Substitutions in a minibinder against a DUF3349 domain-containing protein

The target is a bacterial DUF3349 domain-containing protein with the sequence: MDNQLSPLDKELYRRIDEVLHYLWDPIGVAGMPGARDEYDAYLPQVFSLLKAGAGADEIADCLTEISTQAIGLGNNQERDRQIAELLLEWKAQISEP

The starting minibinder has the sequence: SAESLRRKIRAILREIERLLRENDVDDMFYRMYRFARERFAEAGDDESELNKALRLSRIILRKLKKALQ

Structure prediction before any mutation:
Amino acid sequence: MDNQLSPLDKELYRRIDEVLHYLWDPIGVAGMPGARDEYDAYLPQVFSLLKAGAGADEIADCLTEISTQAIGLGNNQERDRQIAELLLEWKAQISEP
Amino acid sequence: SAESLRRKIRAILREIERLLRENDVDDMFYRMYRFARERFAEAGDDESELNKALRLSRIILRKLKKALQ
């Protein structure tokens, strides 16, 4: 599967990685050295939603589930919605003919 | 509770401090320790911020122990 990712898919994956670490960052690790991999486990899940054509609500719900269920923090629905919309904007930009 | 969270964070930070004192480790871990201490201090009794500080402390301890394997 990984050896079949298009250049556009690789770019989208990289953008998701950057967005989760620098902008979403529910734990607040971005200023701490050595934590760049902290959200790596969630990248395939978010990528799959974007590839499947999920809308902002579904992507935001996924982010909320990760932060509340997997990480154990309180929710921040406004942030998760904003991040979902940003990810969709990047998907659209990367996919433009 | 805030006091329960503070007690857990203090215990983890003390363990990190002991490992840093007893081992020759990358300077990065000292910076990570200082980062977590600052977040803990800034959290006060805010349980949301204390939960974040707890997660930070656990991340540091895990990475430090892995580096010492």

Nothing here is measured experimentally; all structures and binding effects are computational predictions.

The first variant makes two substitutions in binder helix 3, N51M and R55H. Initially, N51 rests against target L73 and R55 hydrogen-bonds to the backbone of target I71. The variant is predicted to bind far better and becomes the working design. H55 keeps the hydrogen bond and also packs against target I71 and L73, while M51 only grazes target G72 and L73. A ring that offers both a bond and a flat packing face may suit this site, although the two effects are not separated.

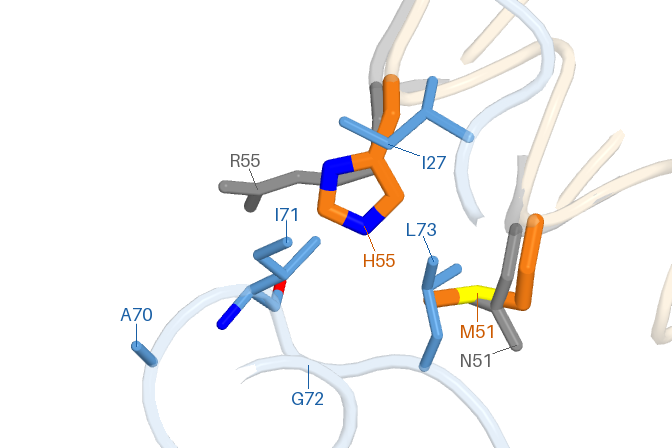
R55H and N51M near target I27 and A70 to L73, with old side chains gray, new ones orange and target residues blue. The close-ups each come from a single predicted structure, whose polar contacts are dashed; the text goes by what most predictions agree on, which may be fewer bonds.

Further along helix 3, I60A shortens a side chain that contacts target M32. The predicted effect is positive, and the substitution is carried forward. A60 has no lasting contact, and binder K63 stops packing against target G34. These losses do not explain the gain, though relief of crowding is possible.

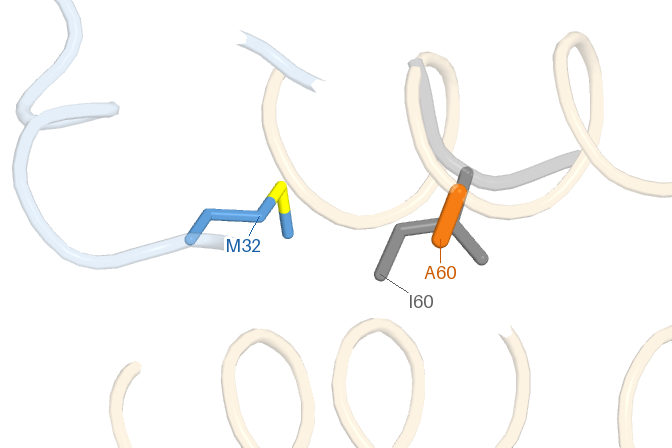
I60A beside target M32.

The next variant combines F35Y in helix 2 with S48E and M51K in helix 3. F35 lies against target G31 and M32, S48 has no stable contact, and M51 brushes target G72 and L73. It ranks higher and becomes the working design. Y35 retains the packing and adds a hydrogen bond to the target G28 backbone. E48 reaches target L73 and bonds to the target G74 backbone, while K51 remains peripheral. Either new bond could contribute.

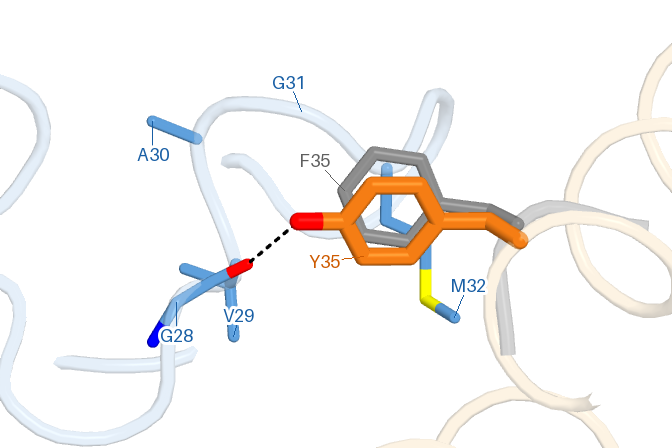
F35Y with target G28 to M32.

R39M and K63S replace two basic residues. R39, in helix 2, lightly touches target I27 and G28, while K63, in helix 3, bonds to the target G34 backbone and forms a salt bridge with target D37. The pair is computed to be highly unfavorable and is not kept. Neither replacement holds a contact. Losing the lysine's charge and reach is a likely cause, but R39 may matter too.

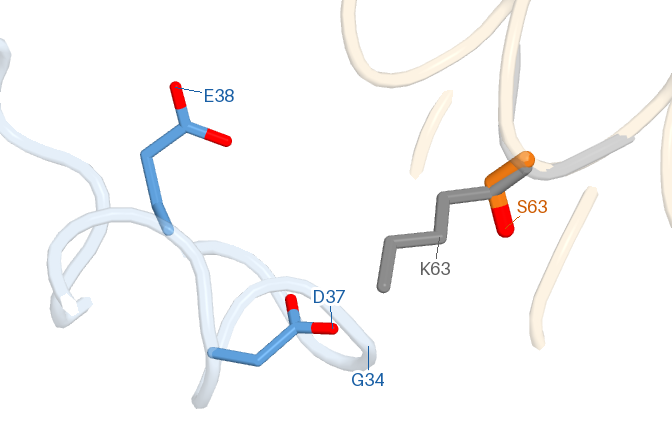
K63S with target G34, D37 and E38.

M32Y, E48Y and H55V are introduced together. Binder M32, in helix 2, covers target M32, P33 and G34; E48 engages target L73 and G74; and H55 contacts target I27 and I71. The variant ranks far lower and is set aside. Its complex cannot be modelled reliably, so bulky tyrosines and lost hydrogen bonds are only possible explanations.

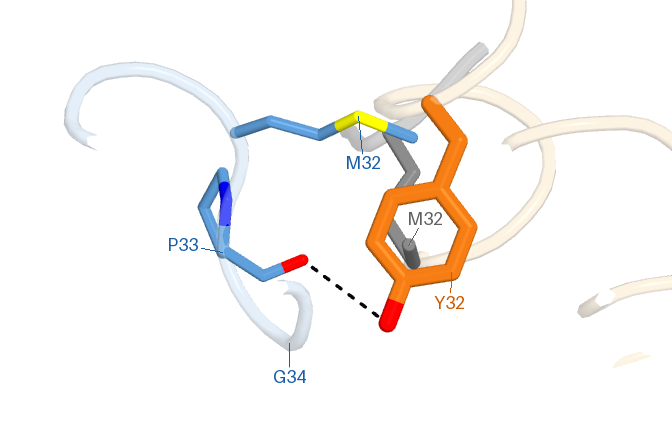
Binder M32Y with target M32, P33 and G34.

H55G alone removes the ring that lies against target I27 and I71 and bonds to the latter's backbone. Predicted binding is much worse, so H55 stays. Glycine only skims target I27, and binder E48 and K52 lose their packing against target L73. The histidine probably anchors this region, and glycine may also weaken the helix.

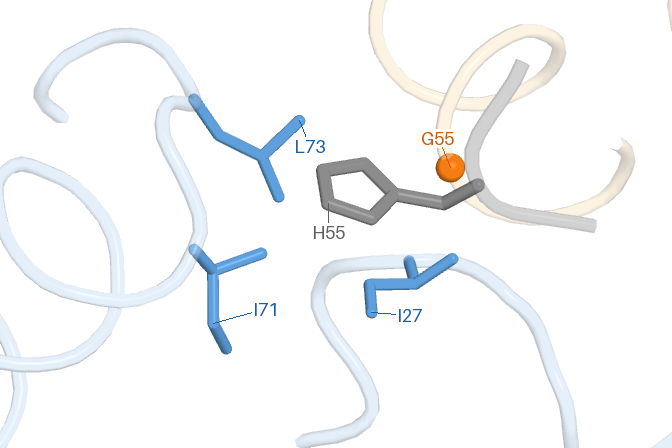
H55G with target I27, I71 and L73.

Y35M replaces the tyrosine that covers target G31 and M32 and bonds to target G28. The predicted effect is negative, and Y35 is retained. Methionine preserves the packing but not the bond, and binder I59 loses contact with target M32. This suggests that the tyrosine hydroxyl is useful against the exposed backbone.

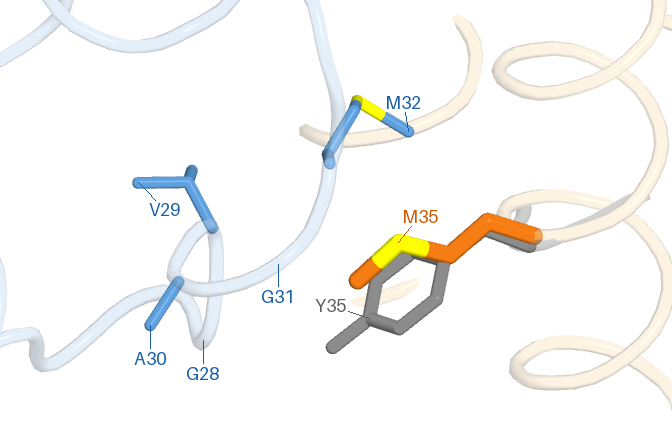
Y35M with target G28 to M32.

K51Y places an aromatic ring where lysine only just reaches target G72 and L73. This variant ranks lower and is dropped. Y51 packs against both residues, so the contacts do not explain the result. Closer packing at this position need not be a benefit.

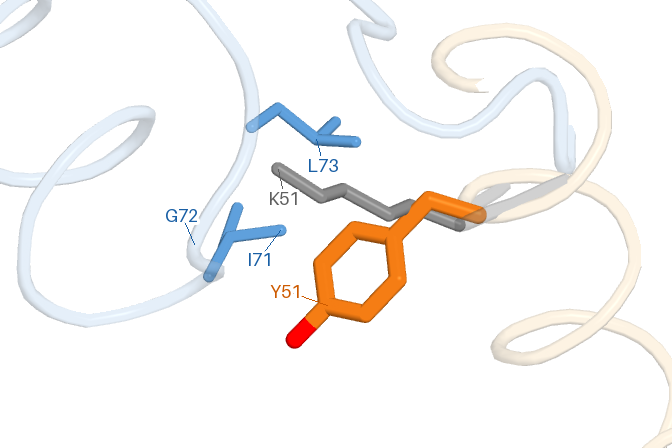
K51Y with target I71, G72 and L73.

Another variant carries M32V, L56V and K63R. Binder M32 contacts target M32 to G34, L56 in helix 3 sits among target I27, V29 and M32, and K63 engages target G34 and D37. The combination is predicted to be very damaging and is not adopted. V32 touches only target P33 and V56 only target M32, although R63 keeps the lysine's partners and adds a salt bridge to target E38. Valine may be too short to fill the hydrophobic site at position 56, but its effect is not isolated.

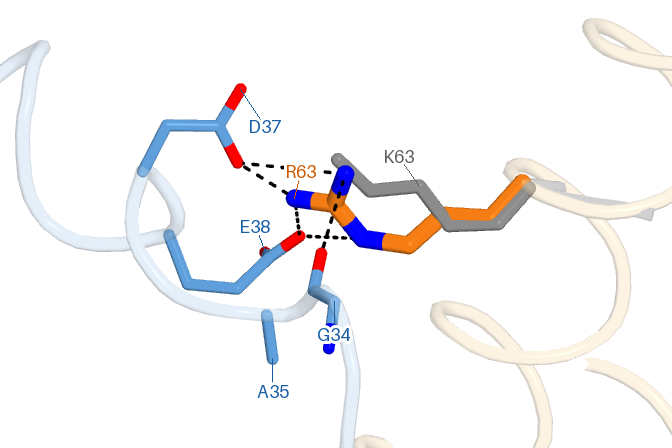
K63R with target G34, A35, D37 and E38.

M32S puts a small polar residue in place of the methionine lying across target M32, P33 and G34. It is predicted to be tolerated, with essentially no change, and the working design keeps methionine. S32 still touches target M32 and bonds to the target P33 backbone, while binder K63 gains a salt bridge to target E38. These polar contacts may offset the reduced packing.

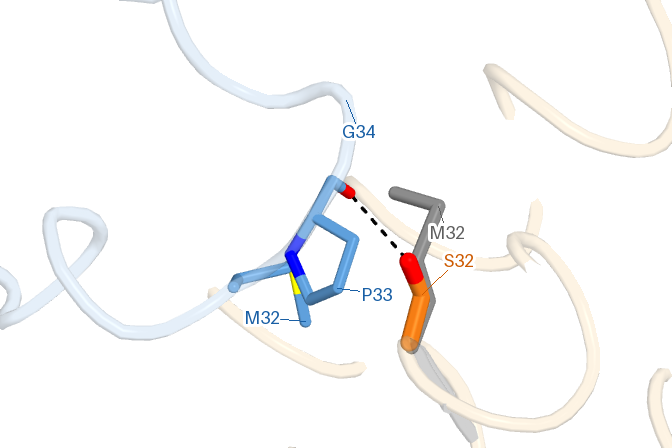
Binder M32S with target M32, P33 and G34.

R39Y, E48D and K63M alter the light contact of R39 with target I27 and G28, the hold of E48 on target L73 and G74, and the bonds from K63 to target G34 and D37. The variant is predicted to bind far worse and is discarded. No dependable binding arrangement emerges. Methionine cannot form a salt bridge, and aspartate may fall short of the target backbone, but both explanations are tentative.

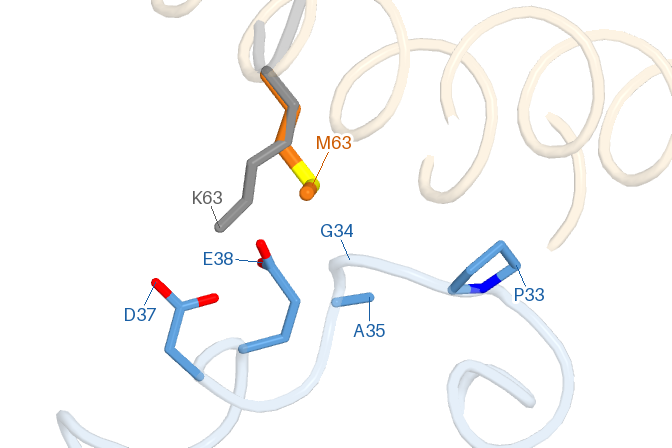
K63M laid onto the working design's pose, with target P33, G34, A35, D37 and E38.

E38N changes a residue in binder helix 2 that has no persistent contact with the target. The computed effect is neutral, and the substitution is not carried forward. N38 is equally uninvolved, which probably explains why losing the charge matters little.

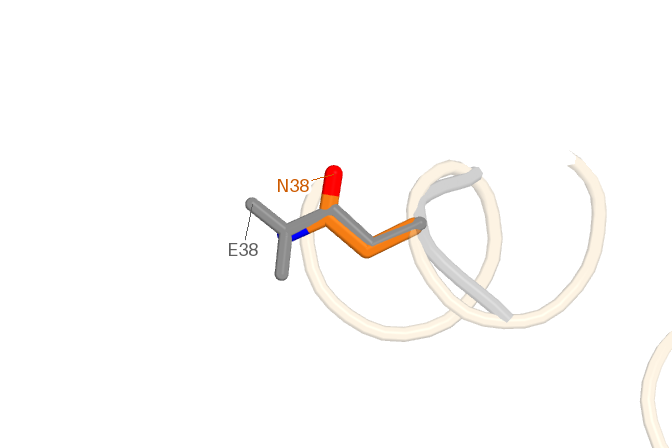
Binder E38N, with no target residue close enough to be drawn.

K52L replaces a helix 3 lysine that packs against target I27 and L73. It ranks far lower, so K52 stays. The variant cannot be placed on the target with confidence, leaving no contacts to interpret. Although both partners are hydrophobic, a long, flexible lysine may fit against them where a branched leucine does not.

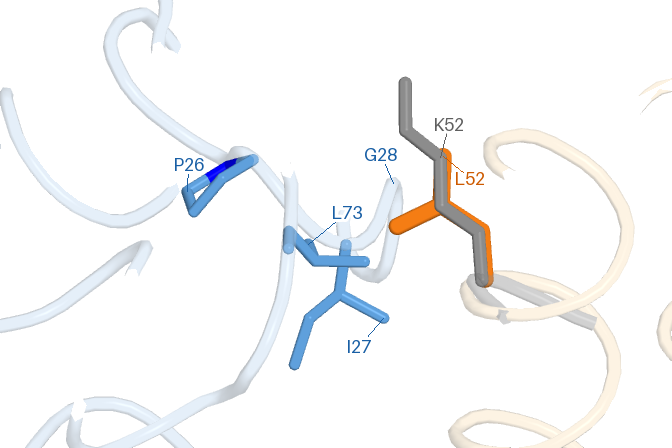
K52L laid onto the working design's pose, with target P26, I27, G28 and L73.

R39F, L56E and I59L come next. R39 skims target I27 and G28, L56 contacts target I27, V29 and M32, and I59 in helix 3 rests on target M32 and E38. The predicted effect is strongly negative, and none is kept. The modelled complex is unreliable. Burying a charge at position 56 would plausibly be costly, though the other substitutions may contribute.

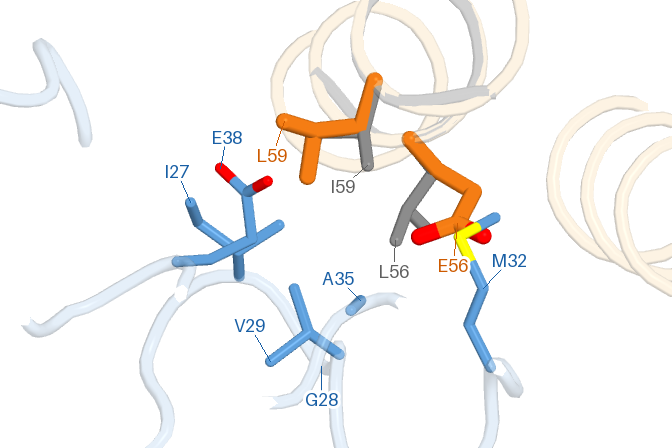
L56E and I59L laid onto the working design's pose, with target I27, G28, V29, M32, A35 and E38.

R39Q, E48M and L56F change the arginine near target I27 and G28, the glutamate at target L73 and G74, and the leucine among target I27, V29 and M32. Together they are computed to be very unfavorable and are rejected. Q39 loses contact, and M48 keeps target L73 without the backbone bond. F56 retains the leucine's partners and adds target G28. The lost bond, the missing arginine or crowding by the ring could each be responsible.

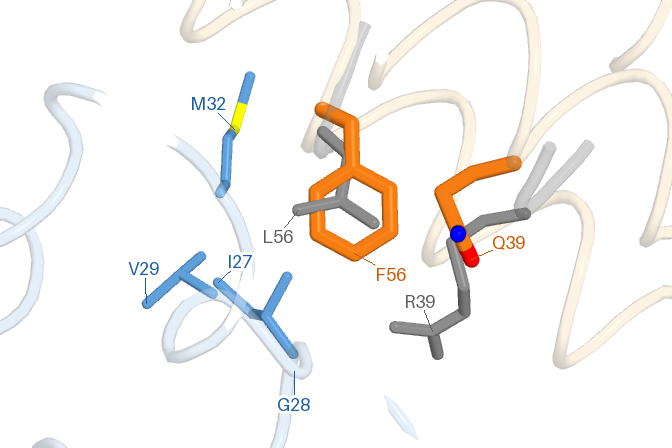
L56F and R39Q with target I27, G28, V29 and M32.

M32S returns alongside K51I and H55I. Binder M32 covers target M32 to G34, K51 grazes target G72 and L73, and H55 engages target I27 and I71. This variant is predicted to bind worse and is not retained. S32 again bonds to target P33, I51 packs against target L73, and I55 keeps only target I27. Since M32S alone is neutral, the cost probably comes from the isoleucines, perhaps through the lost bond to target I71.

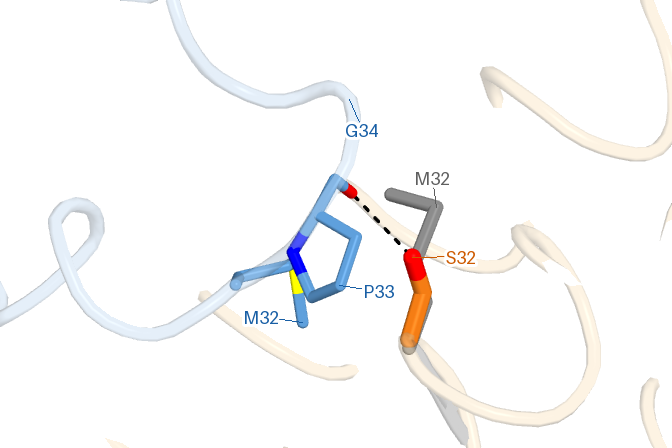
Binder M32S beside target M32, P33 and G34.

Y35S, L56Q and R62K replace the ring at target G28, G31 and M32, the leucine at target I27, V29 and M32, and a helix 3 arginine paired with target E38. The variant ranks far lower, leaving the working design unchanged. K62 preserves the salt bridge, but S35 has no steady contact and Q56 loses target I27. The missing ring and the polar group in a hydrophobic site are the likelier causes.

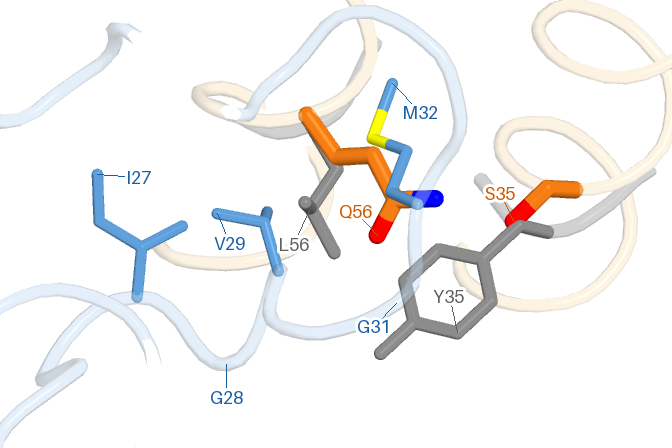
L56Q and Y35S with target I27, G28, V29, G31 and M32.

The best design overall is the third variant, which differs from the start by F35Y, S48E, N51K, R55H and I60A. It is predicted to bind far better than the start, with a confidently modelled interface. Its sequence is: SAESLRRKIRAILREIERLLRENDVDDMFYRMYRYARERFAEAGDDEEELKKALHLSRIALRKLKKALQ

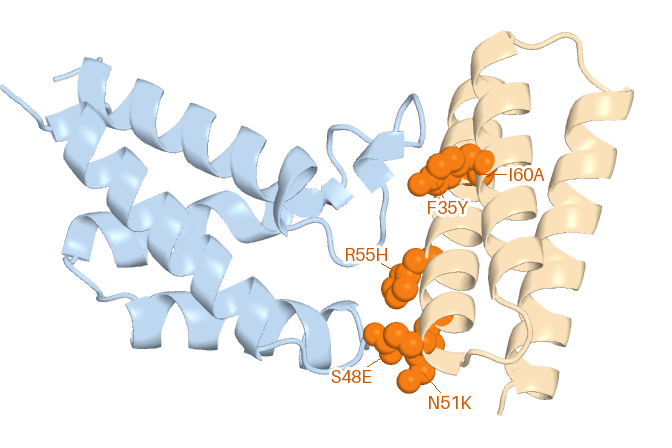
The final complex, with the target pale blue, the binder pale orange and side chains that differ from the start as orange spheres.

The predictions favor a binder that covers the target's hydrophobic side chains while hydrogen-bonding to the backbone beside them. Binder position 56 suits a medium-sized nonpolar residue, leucine, against target I27, V29 and M32, with I59 packing nearby and K52 lying against target I27 and L73. Binder Y35, H55 and E48 combine packing with bonds to target G28, I71 and G74, respectively. Long basic side chains at binder positions 62 and 63 complement target E38 and D37. Single substitutions support Y35, K52 and H55, whereas the evidence for these other positions comes from contacts and combined changes.

The predictions also favor alanine over isoleucine at binder position 60, and tolerate serine at 32 and asparagine at 38. They argue against tyrosine at 51, leucine at 52 and removal of the rings at 35 and 55. Less directly, they discourage changing the size or polarity of binder L56, or giving up the polar contacts of binder E48 and K63.